The binder in this tutorial covers a largely helical surface, with adjoining loops, on a tail assembly chaperone E/41/14-like protein from Pseudomonadota. Every structure and outcome here is computed, and none is measured.

Target sequence: MTTPTSKTIMLDTPIKRGQQTINEVTVRKPNAGELRGLSLSSLLTLDVNELGKLLPRITTPILHEPDIQQLDPADLVELGTGAISFFVKKDKQEALSPTA

Starting binder, a nanobody numbered sequentially along its chain: QVQLVESGGGSVQAGGSLRLSCAASGVTGRLVSMGWFRQAPGKQREFVAAIYIRIDGTYYADSVKGRFTITRDNAKNTMYLQMDSLKPEDTAVYYCNAVSYSSSSRVRKYWGQGTQVTVSS

Backbone model:
């Protein structure tokens, strides 16, 4: 069984690009070269400018930087979180309750 | 308006432990992530750790892996950073960070005021 290397995200607000309408976007796992020159800390905080550099490298259909700048906030979060999900480790520990 | 209030900072000797808390209030949108950054004197602010709520995932900077643990209490919108095996290099102001979005048209980042952590040798 292989680990998934892409995720398909349905856009809440389709992107219109000339006569083209984009309703869904597949985000794939970036390789190390595709992360070159990017601020990981900015990506980890869902910075729209940094996502505008990464997402064109890893989306199908390709989302260009202007498309990303105009995304609905929910769609930006879904695409950005999808990209980040390949970096983060899923911790099986439940959230700890605070003492008190 | 979202407000982030850090607590739990202080002074400890090397090898000691501290637990930071960050309470989020006024959250009217959807919280995407919460995390910690730190800034030592004369240095740039650097990432420490984050929780990504929708995917239940965590990420740690290499310098703190194995020593720091980030957790969240969903019921209280409170995030914790357990800091063990502290080193003088961990001395910094620690800032809570949150990322959210709402019915407005943009993703927003929020920062706390910071809490000082001092680790003496």
């Amino acid at each position: 069984m292989t680990t998934p290397t892409s995720k398909t995200i349905m856009l809440d607000t389709p992107i219109k690009r000339g006569q083209q309408t984009i309703n869904e976007v597949t985000v794939r796992k970036p390789n190390a070269g595709e992360l070159r020159g990017l601020s990981l800390s900015s990506l980890l905080t869902l910075d729209v400018n940094e996502l505008g550099k990464l997402l064109p490298r890893i989306t199908t259909p390709i989302l260009h930087e202007p498309d990303i700048q105009q995304l609905d906030p929910a769609d930006l979060v879904e695409l950005g979180t999808g990209a980040i999900s390949f970096f983060v480790k899923k911790d099986k520990q439940e959230a700890l309750s605070p003492t008190a | 308006q979202v407000q982030l209030v850090e607590s739990g900072g202080g002074s400890v000797q090397a090898g000691g432990s501290l637990r930071l808390s960050c309470a989020a209030s006024g959250v009217t949108g959807r919280l995407v992530s919460m995390g910690w950054f730190r800034q030592a004197p004369g240095k740039q602010r650097e990432f420490v750790a984050a929780i990504y709520i929708r995917i239940d995932g965590t990420y740690y900077a290499d310098s703190v892996k194995g020593r720091f643990t980030i957790t969240r209490d969903n019921a209280k919108n409170t995030m914790y950073l357990q800091m063990d095996s502290l080193k003088p290099e961990d001395t910094a102001v620690y800032y809570c960070n949150a990322v959210s979005y709402s019915s407005s048209s943009r993703v927003r980042k929020y920062w706390g005021q910071g809490t000082q952590v001092t680790v003496s040798s």

At the outset, the binder's CDR1 and CDR3 lie against the target's T45 to D47 and the helix bearing P73, A74 and V77. CDR2 meets the target's L44 and residues from E78 to K89, while framework residues F37 and F47 rest on target T45 and L44. Each step edits the working design, the best binder so far, and is compared with it.

What happens when Y101F removes a hydroxyl from CDR3?

Result: The design ranks worse. Either ring lies against the target's P73, A74 and V77, so the contacts do not explain the loss.

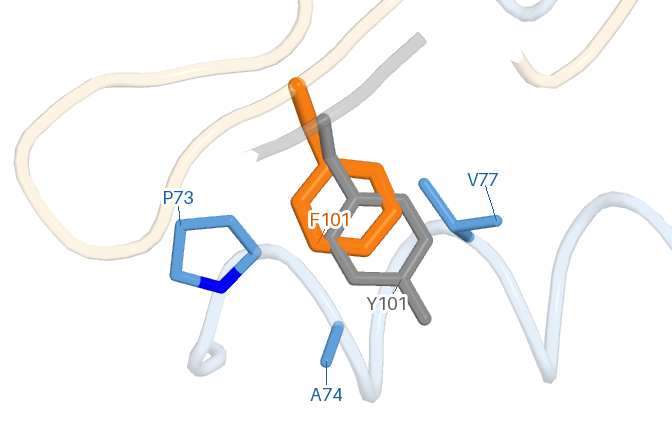
Y101F beside target P73, A74 and V77, with the old side chain gray, the new one orange and target residues blue. Throughout, dashed lines are the polar contacts of just the one model drawn; only those that persist from model to model count as bonds in the text.

How does V99F, an aromatic ring in CDR3, fare?

Result: It ranks far worse. Valine fits against the target's T45 and L46, whereas the variant has no reliable pose. The ring may be too bulky.

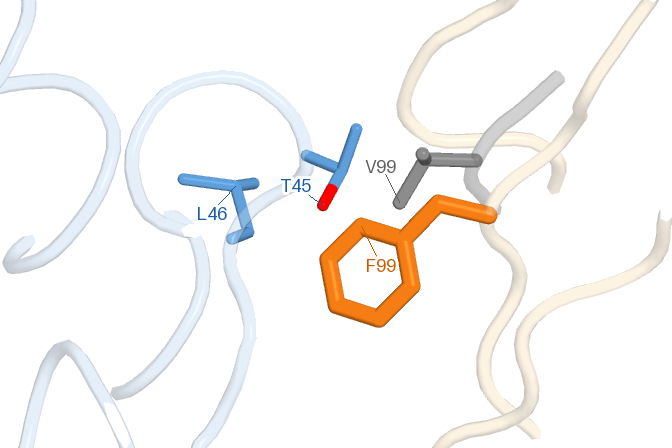
V99F with target T45 and L46.

What does D56Q, which removes a charge from CDR2, do?

Result: The edit is predicted to strengthen binding and joins the working design. Aspartate grazes the target's K90 and D91; glutamine grazes K90 and E94. Losing a negative charge near target acids may help, even though binder I55 lets go of target T81.

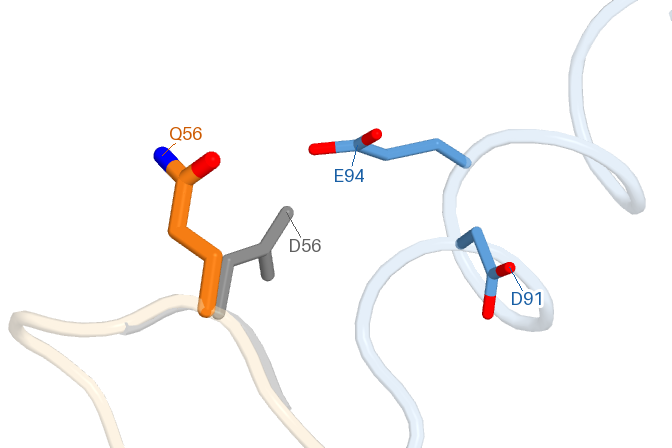
D56Q with target D91 and E94.

What follows from Y52L/Q56G, both in CDR2?

Result: The pair ranks far worse. Y52 normally hydrogen bonds to the backbone of target L44 and nestles against L44, I84 and V88, while Q56 is peripheral. Leucine cannot make that bond and glycine may loosen the loop, but with no dependable pose, the cause stays open.

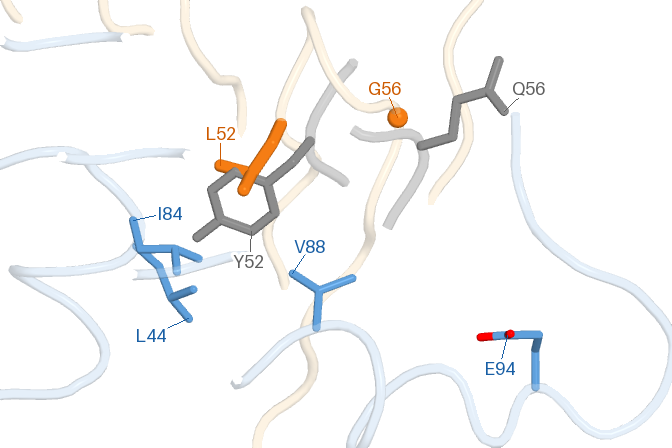
Y52L/Q56G with target L44, I84, V88 and E94.

How do the larger CDR3 side chains of Y101W/V107Y fare?

Result: They are predicted to weaken binding greatly. Y101 covers the target's P73, A74 and V77, and V107 skims L46, P73, L76 and V77. The variant cannot be placed with confidence, perhaps because the rings crowd this shared patch.

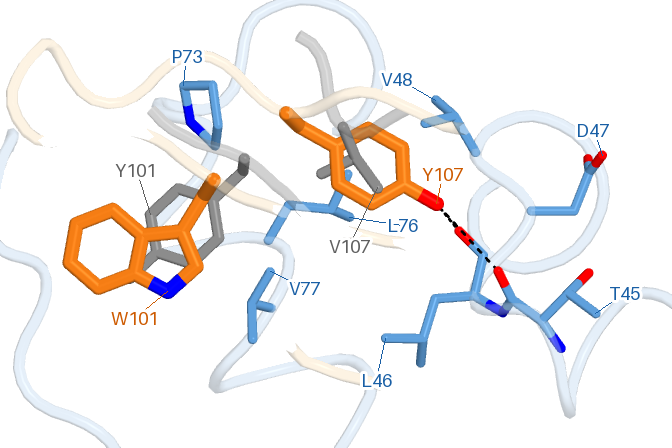
Y101W/V107Y with target residues including L46, P73, L76 and V77.

What comes of I55V, which shortens a CDR2 side chain?

Result: This ranks worse. Isoleucine sits against the target's S85, while valine only brushes T81, S85, V88 and K90. Binder Y101 also loses target P73. Isoleucine's extra reach seems useful.

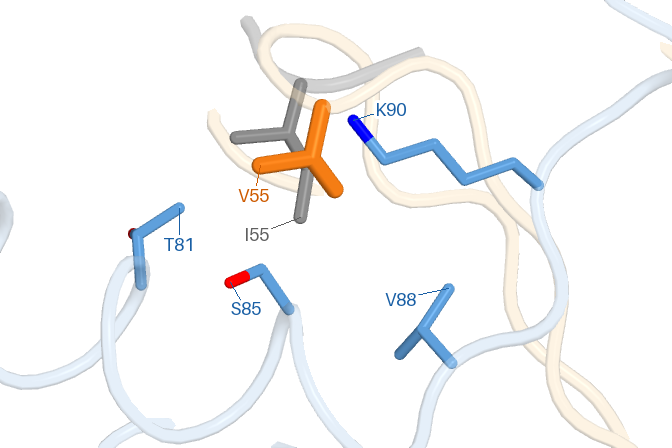
I55V with target T81, S85, V88 and K90.

What is the effect of I51N, a polar residue in CDR2?

Result: The design ranks better, and the edit is carried forward. Isoleucine has no lasting target contact, but asparagine hydrogen bonds to the target's D91, as binder T58 now does too. Target V88 gains binder I55 and loses Y59. Giving the acid hydrogen-bond donors plausibly explains the gain.

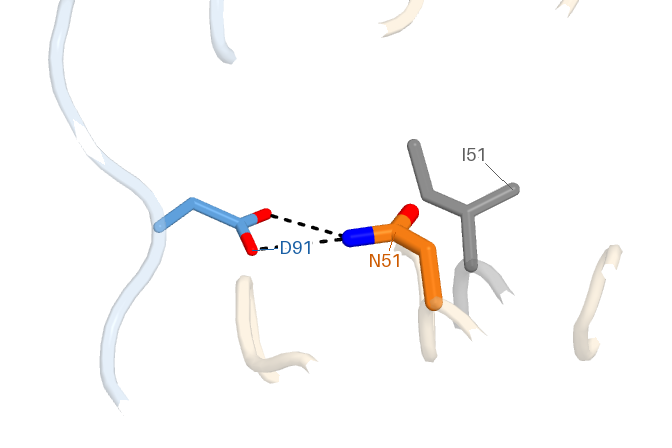
I51N with target D91.

What about V32I/Y101F, in CDR1 and CDR3?

Result: Together they rank far worse. Binder position 32 still touches target L46 and V77, and position 101 keeps P73, A74 and V77, so the contacts offer no explanation. Y101F alone cost less in an earlier design, hinting that the larger isoleucine adds a penalty.

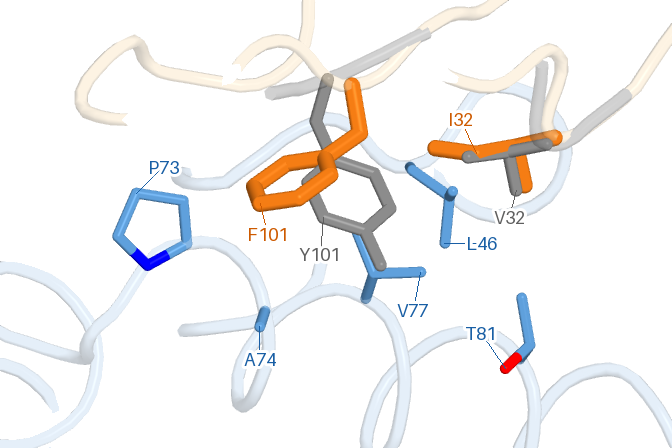
V32I/Y101F with target L46, P73, A74, V77 and T81.

How does Y59N/V99F, spanning CDR2 and CDR3, turn out?

Result: Predicted binding weakens sharply, and no convincing pose emerges. Y59 lies on the target's nonpolar L40, L44 and F87, which seem poor partners for asparagine. Yet V99F, at target T45 and L46, is already very damaging alone, so Y59N cannot be judged.

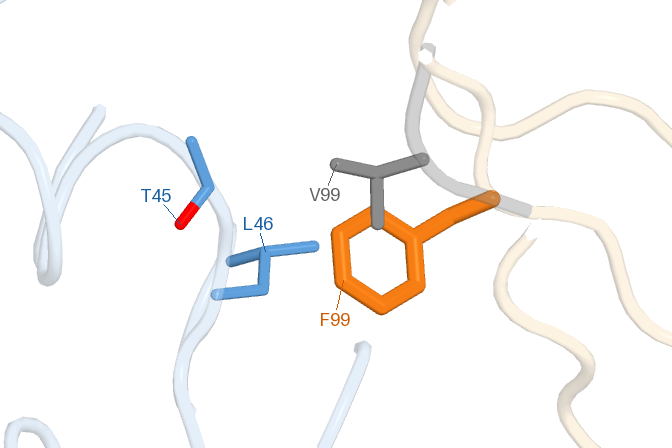
V99F with target T45 and L46.

What does an amide do in CDR3, with V99Q?

Result: It ranks far worse. Glutamine keeps the target's T45 and hydrogen bonds to its backbone, but gives up L46. Binder V32 also loses L46, and K109 no longer presses against target D47. The new bond apparently cannot repay the lost packing.

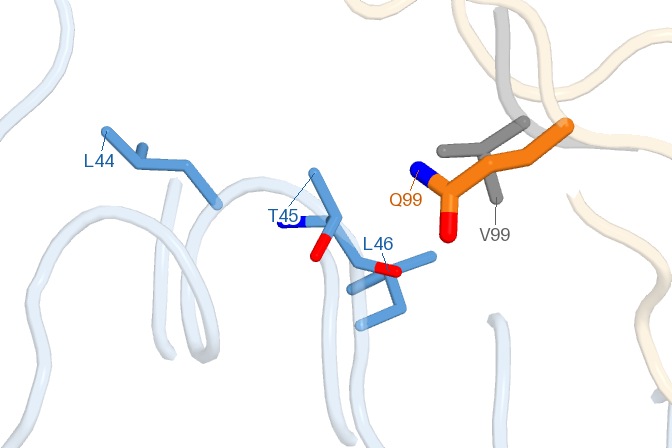
V99Q with target L44, T45 and L46.

And a positive charge at the same site, V99K?

Result: This too ranks far worse. Valine's fit against target T45 and L46 gives way to an uncertain pose, although target D47 is nearby. Ring, amide and amine all fare badly, suggesting a site for something small and nonpolar.

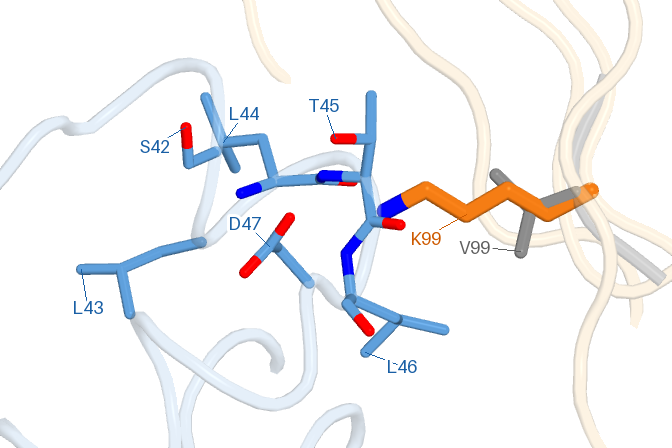
V99K laid onto the earlier design's pose, with target S42 through D47.

What does Y52W/T58Q bring to CDR2?

Result: The pair is predicted to weaken binding substantially. Tryptophan keeps the target's L44, I84 and V88 but lacks tyrosine's bond to the L44 backbone. Q58 retains the backbone pairing with target K89, yet both it and binder N51 lose their bonds to D91. Binder I55 regains target T81, while V32 loses L46. The missing hydrogen bonds may matter, though neither edit is isolated.

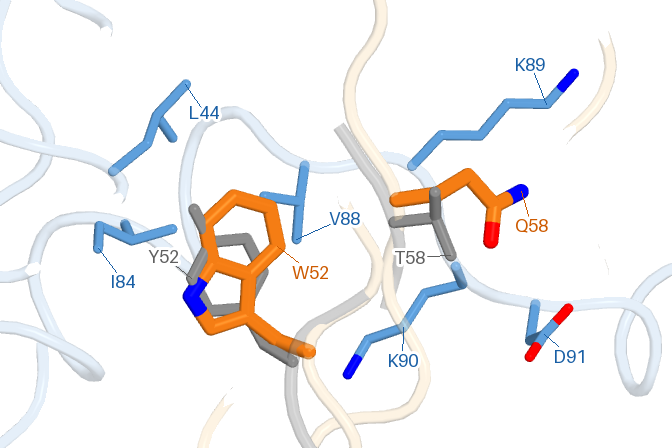
Y52W/T58Q with target L44, I84 and V88 through D91.

How do the smaller CDR2 side chains of R54N/Y59L fare?

Result: They rank better, and both enter the working design. R54, initially salt-bridged to target E78, by now hardly reaches it; asparagine instead sits against target T81 and hydrogen bonds to it. Leucine keeps Y59's nonpolar partners L44 and F87 but drops L40. Binder I55 regains target T81, while Y52 loses packing with L44 and V88. Closer contact with T81 may help, but the credit cannot be divided.

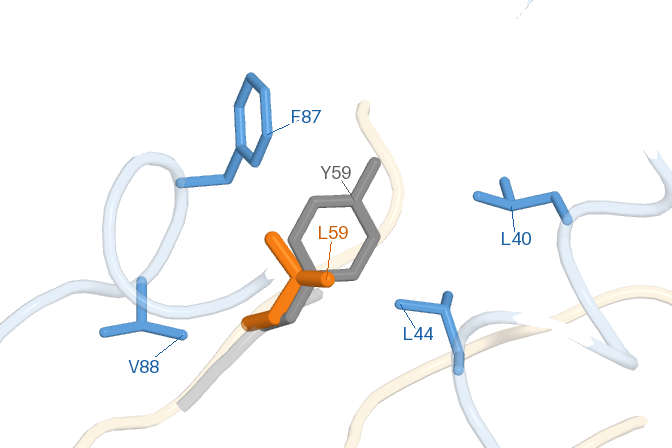
Y59L with target L40, L44, F87 and V88.

What does K109R, exchanging positive charges in CDR3, change?

Result: The ranking is about the same, so lysine stays. Arginine preserves the salt bridge to target D47 and the packing with T45 and D47, but lacks the hydrogen bond to T45. Charge may count for more than that bond.

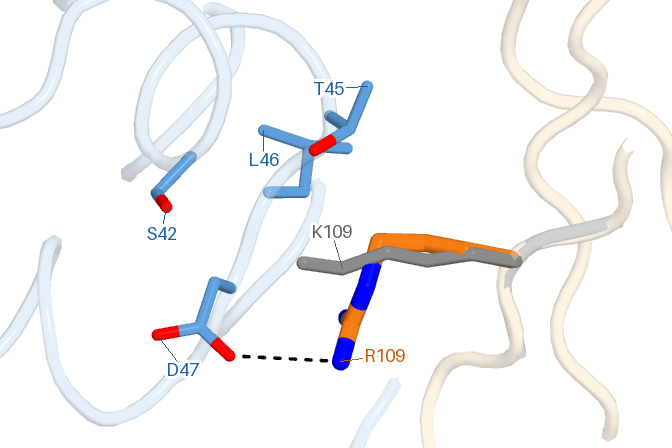
K109R with target S42, T45, L46 and D47.

What happens with the branched side chains of Y52V/Y101I, in CDR2 and CDR3?

Result: The design ranks far worse and has no trustworthy pose. Y52 supplies the bond to the target's L44 backbone and rests on I84, while Y101 covers P73, A74 and V77. Neither replacement offers a hydroxyl or a broad ring, and either loss could be responsible.

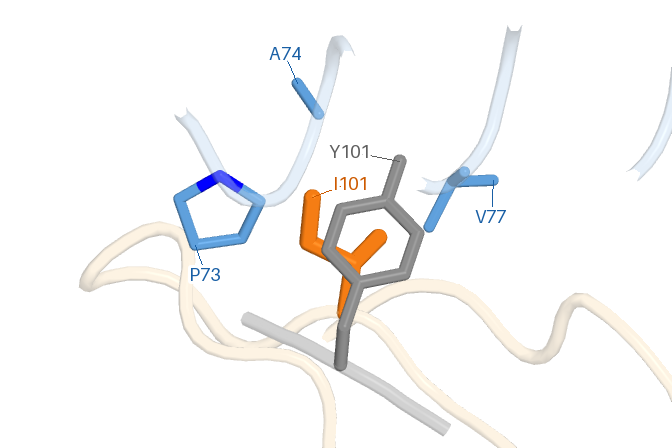
Y101I with target P73, A74 and V77.

How does S105R, adding a charge to CDR3, fare?

Result: Predicted binding is essentially unchanged, and the edit is not kept. Serine and arginine alike only graze the target's P73, so this position probably lies at the rim.

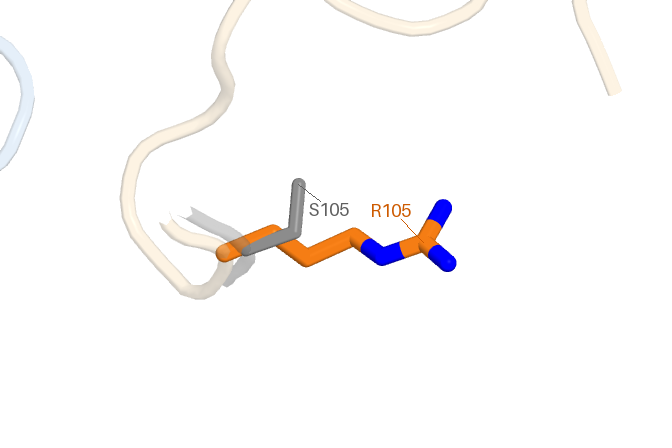
S105R, with no target residue close enough to be drawn.

What does proline do in CDR2, with Y52P?

Result: It ranks far worse, with no clear pose. Proline cannot reproduce tyrosine's bond to the target's L44 backbone and is probably too short to reach I84. It may also distort the loop.

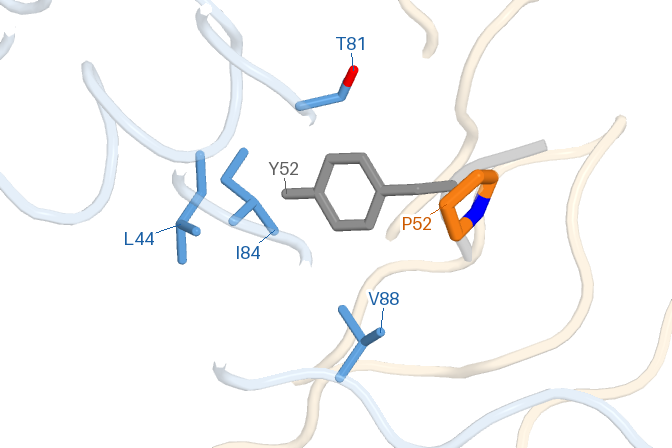
Y52P laid onto the earlier design's pose, with target L44, T81, I84 and V88.

And how does Y52L/Y101F, in CDR2 and CDR3, turn out?

Result: A large weakening of binding is predicted, and the pose is unresolved. The edits remove both the side chain bonded to target L44 and the hydroxyl of the ring over P73, A74 and V77. This fits the earlier losses at both positions without separating them.

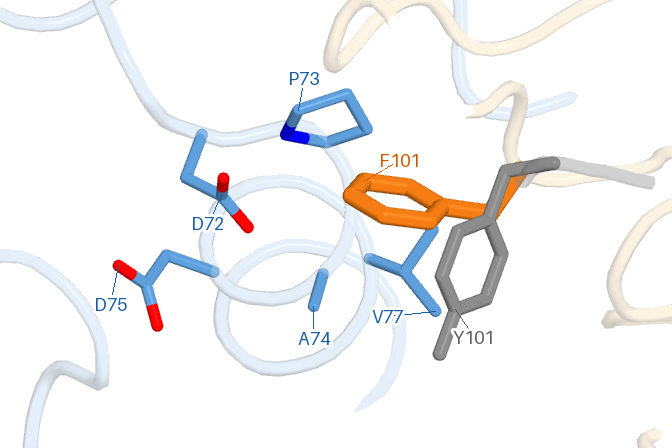
Y101F laid onto the earlier design's pose, with target D72 through D75 and V77.

The best design carries I51N/R54N/D56Q/Y59L, all in CDR2. It ranks far better than the start, and its interface is predicted with confidence, including a backbone hydrogen bond between binder Q56 and target D91.

Final sequence: QVQLVESGGGSVQAGGSLRLSCAASGVTGRLVSMGWFRQAPGKQREFVAANYINIQGTLYADSVKGRFTITRDNAKNTMYLQMDSLKPEDTAVYYCNAVSYSSSSRVRKYWGQGTQVTVSS

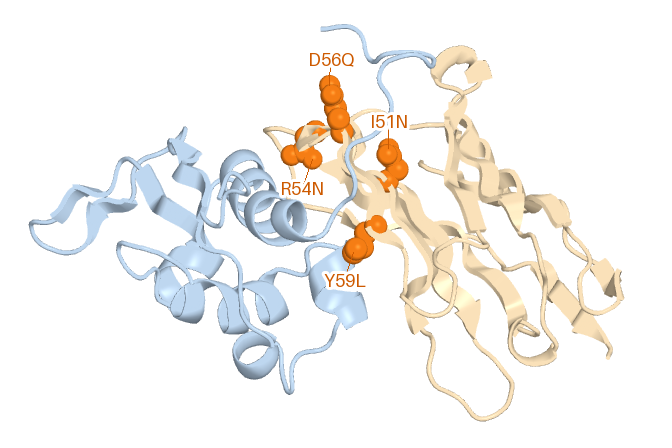
The whole final complex, with the target pale blue, the binder pale orange and side chains that differ from the start as orange spheres.

Against this target, the predictions favor compact nonpolar residues around its L46, namely binder V99 and probably V32. They favor tyrosine at binder 52, bonded to the target's L44 backbone, and at 101, over P73, A74 and V77. Along the target's T81 to D91, they favor isoleucine at binder 55 and neutral polar residues at 51, 56 and 58, with N51 and T58 bonded to D91. As a pair, N54 suits target T81 and L59 suits L44 and F87. Either lysine or arginine at binder 109 can meet target D47, and 105 tolerates arginine. The predictions argue against enlarging V99 or making it polar, shortening I55, and replacing either Y52 or Y101, although most replacements of those tyrosines come paired with another edit.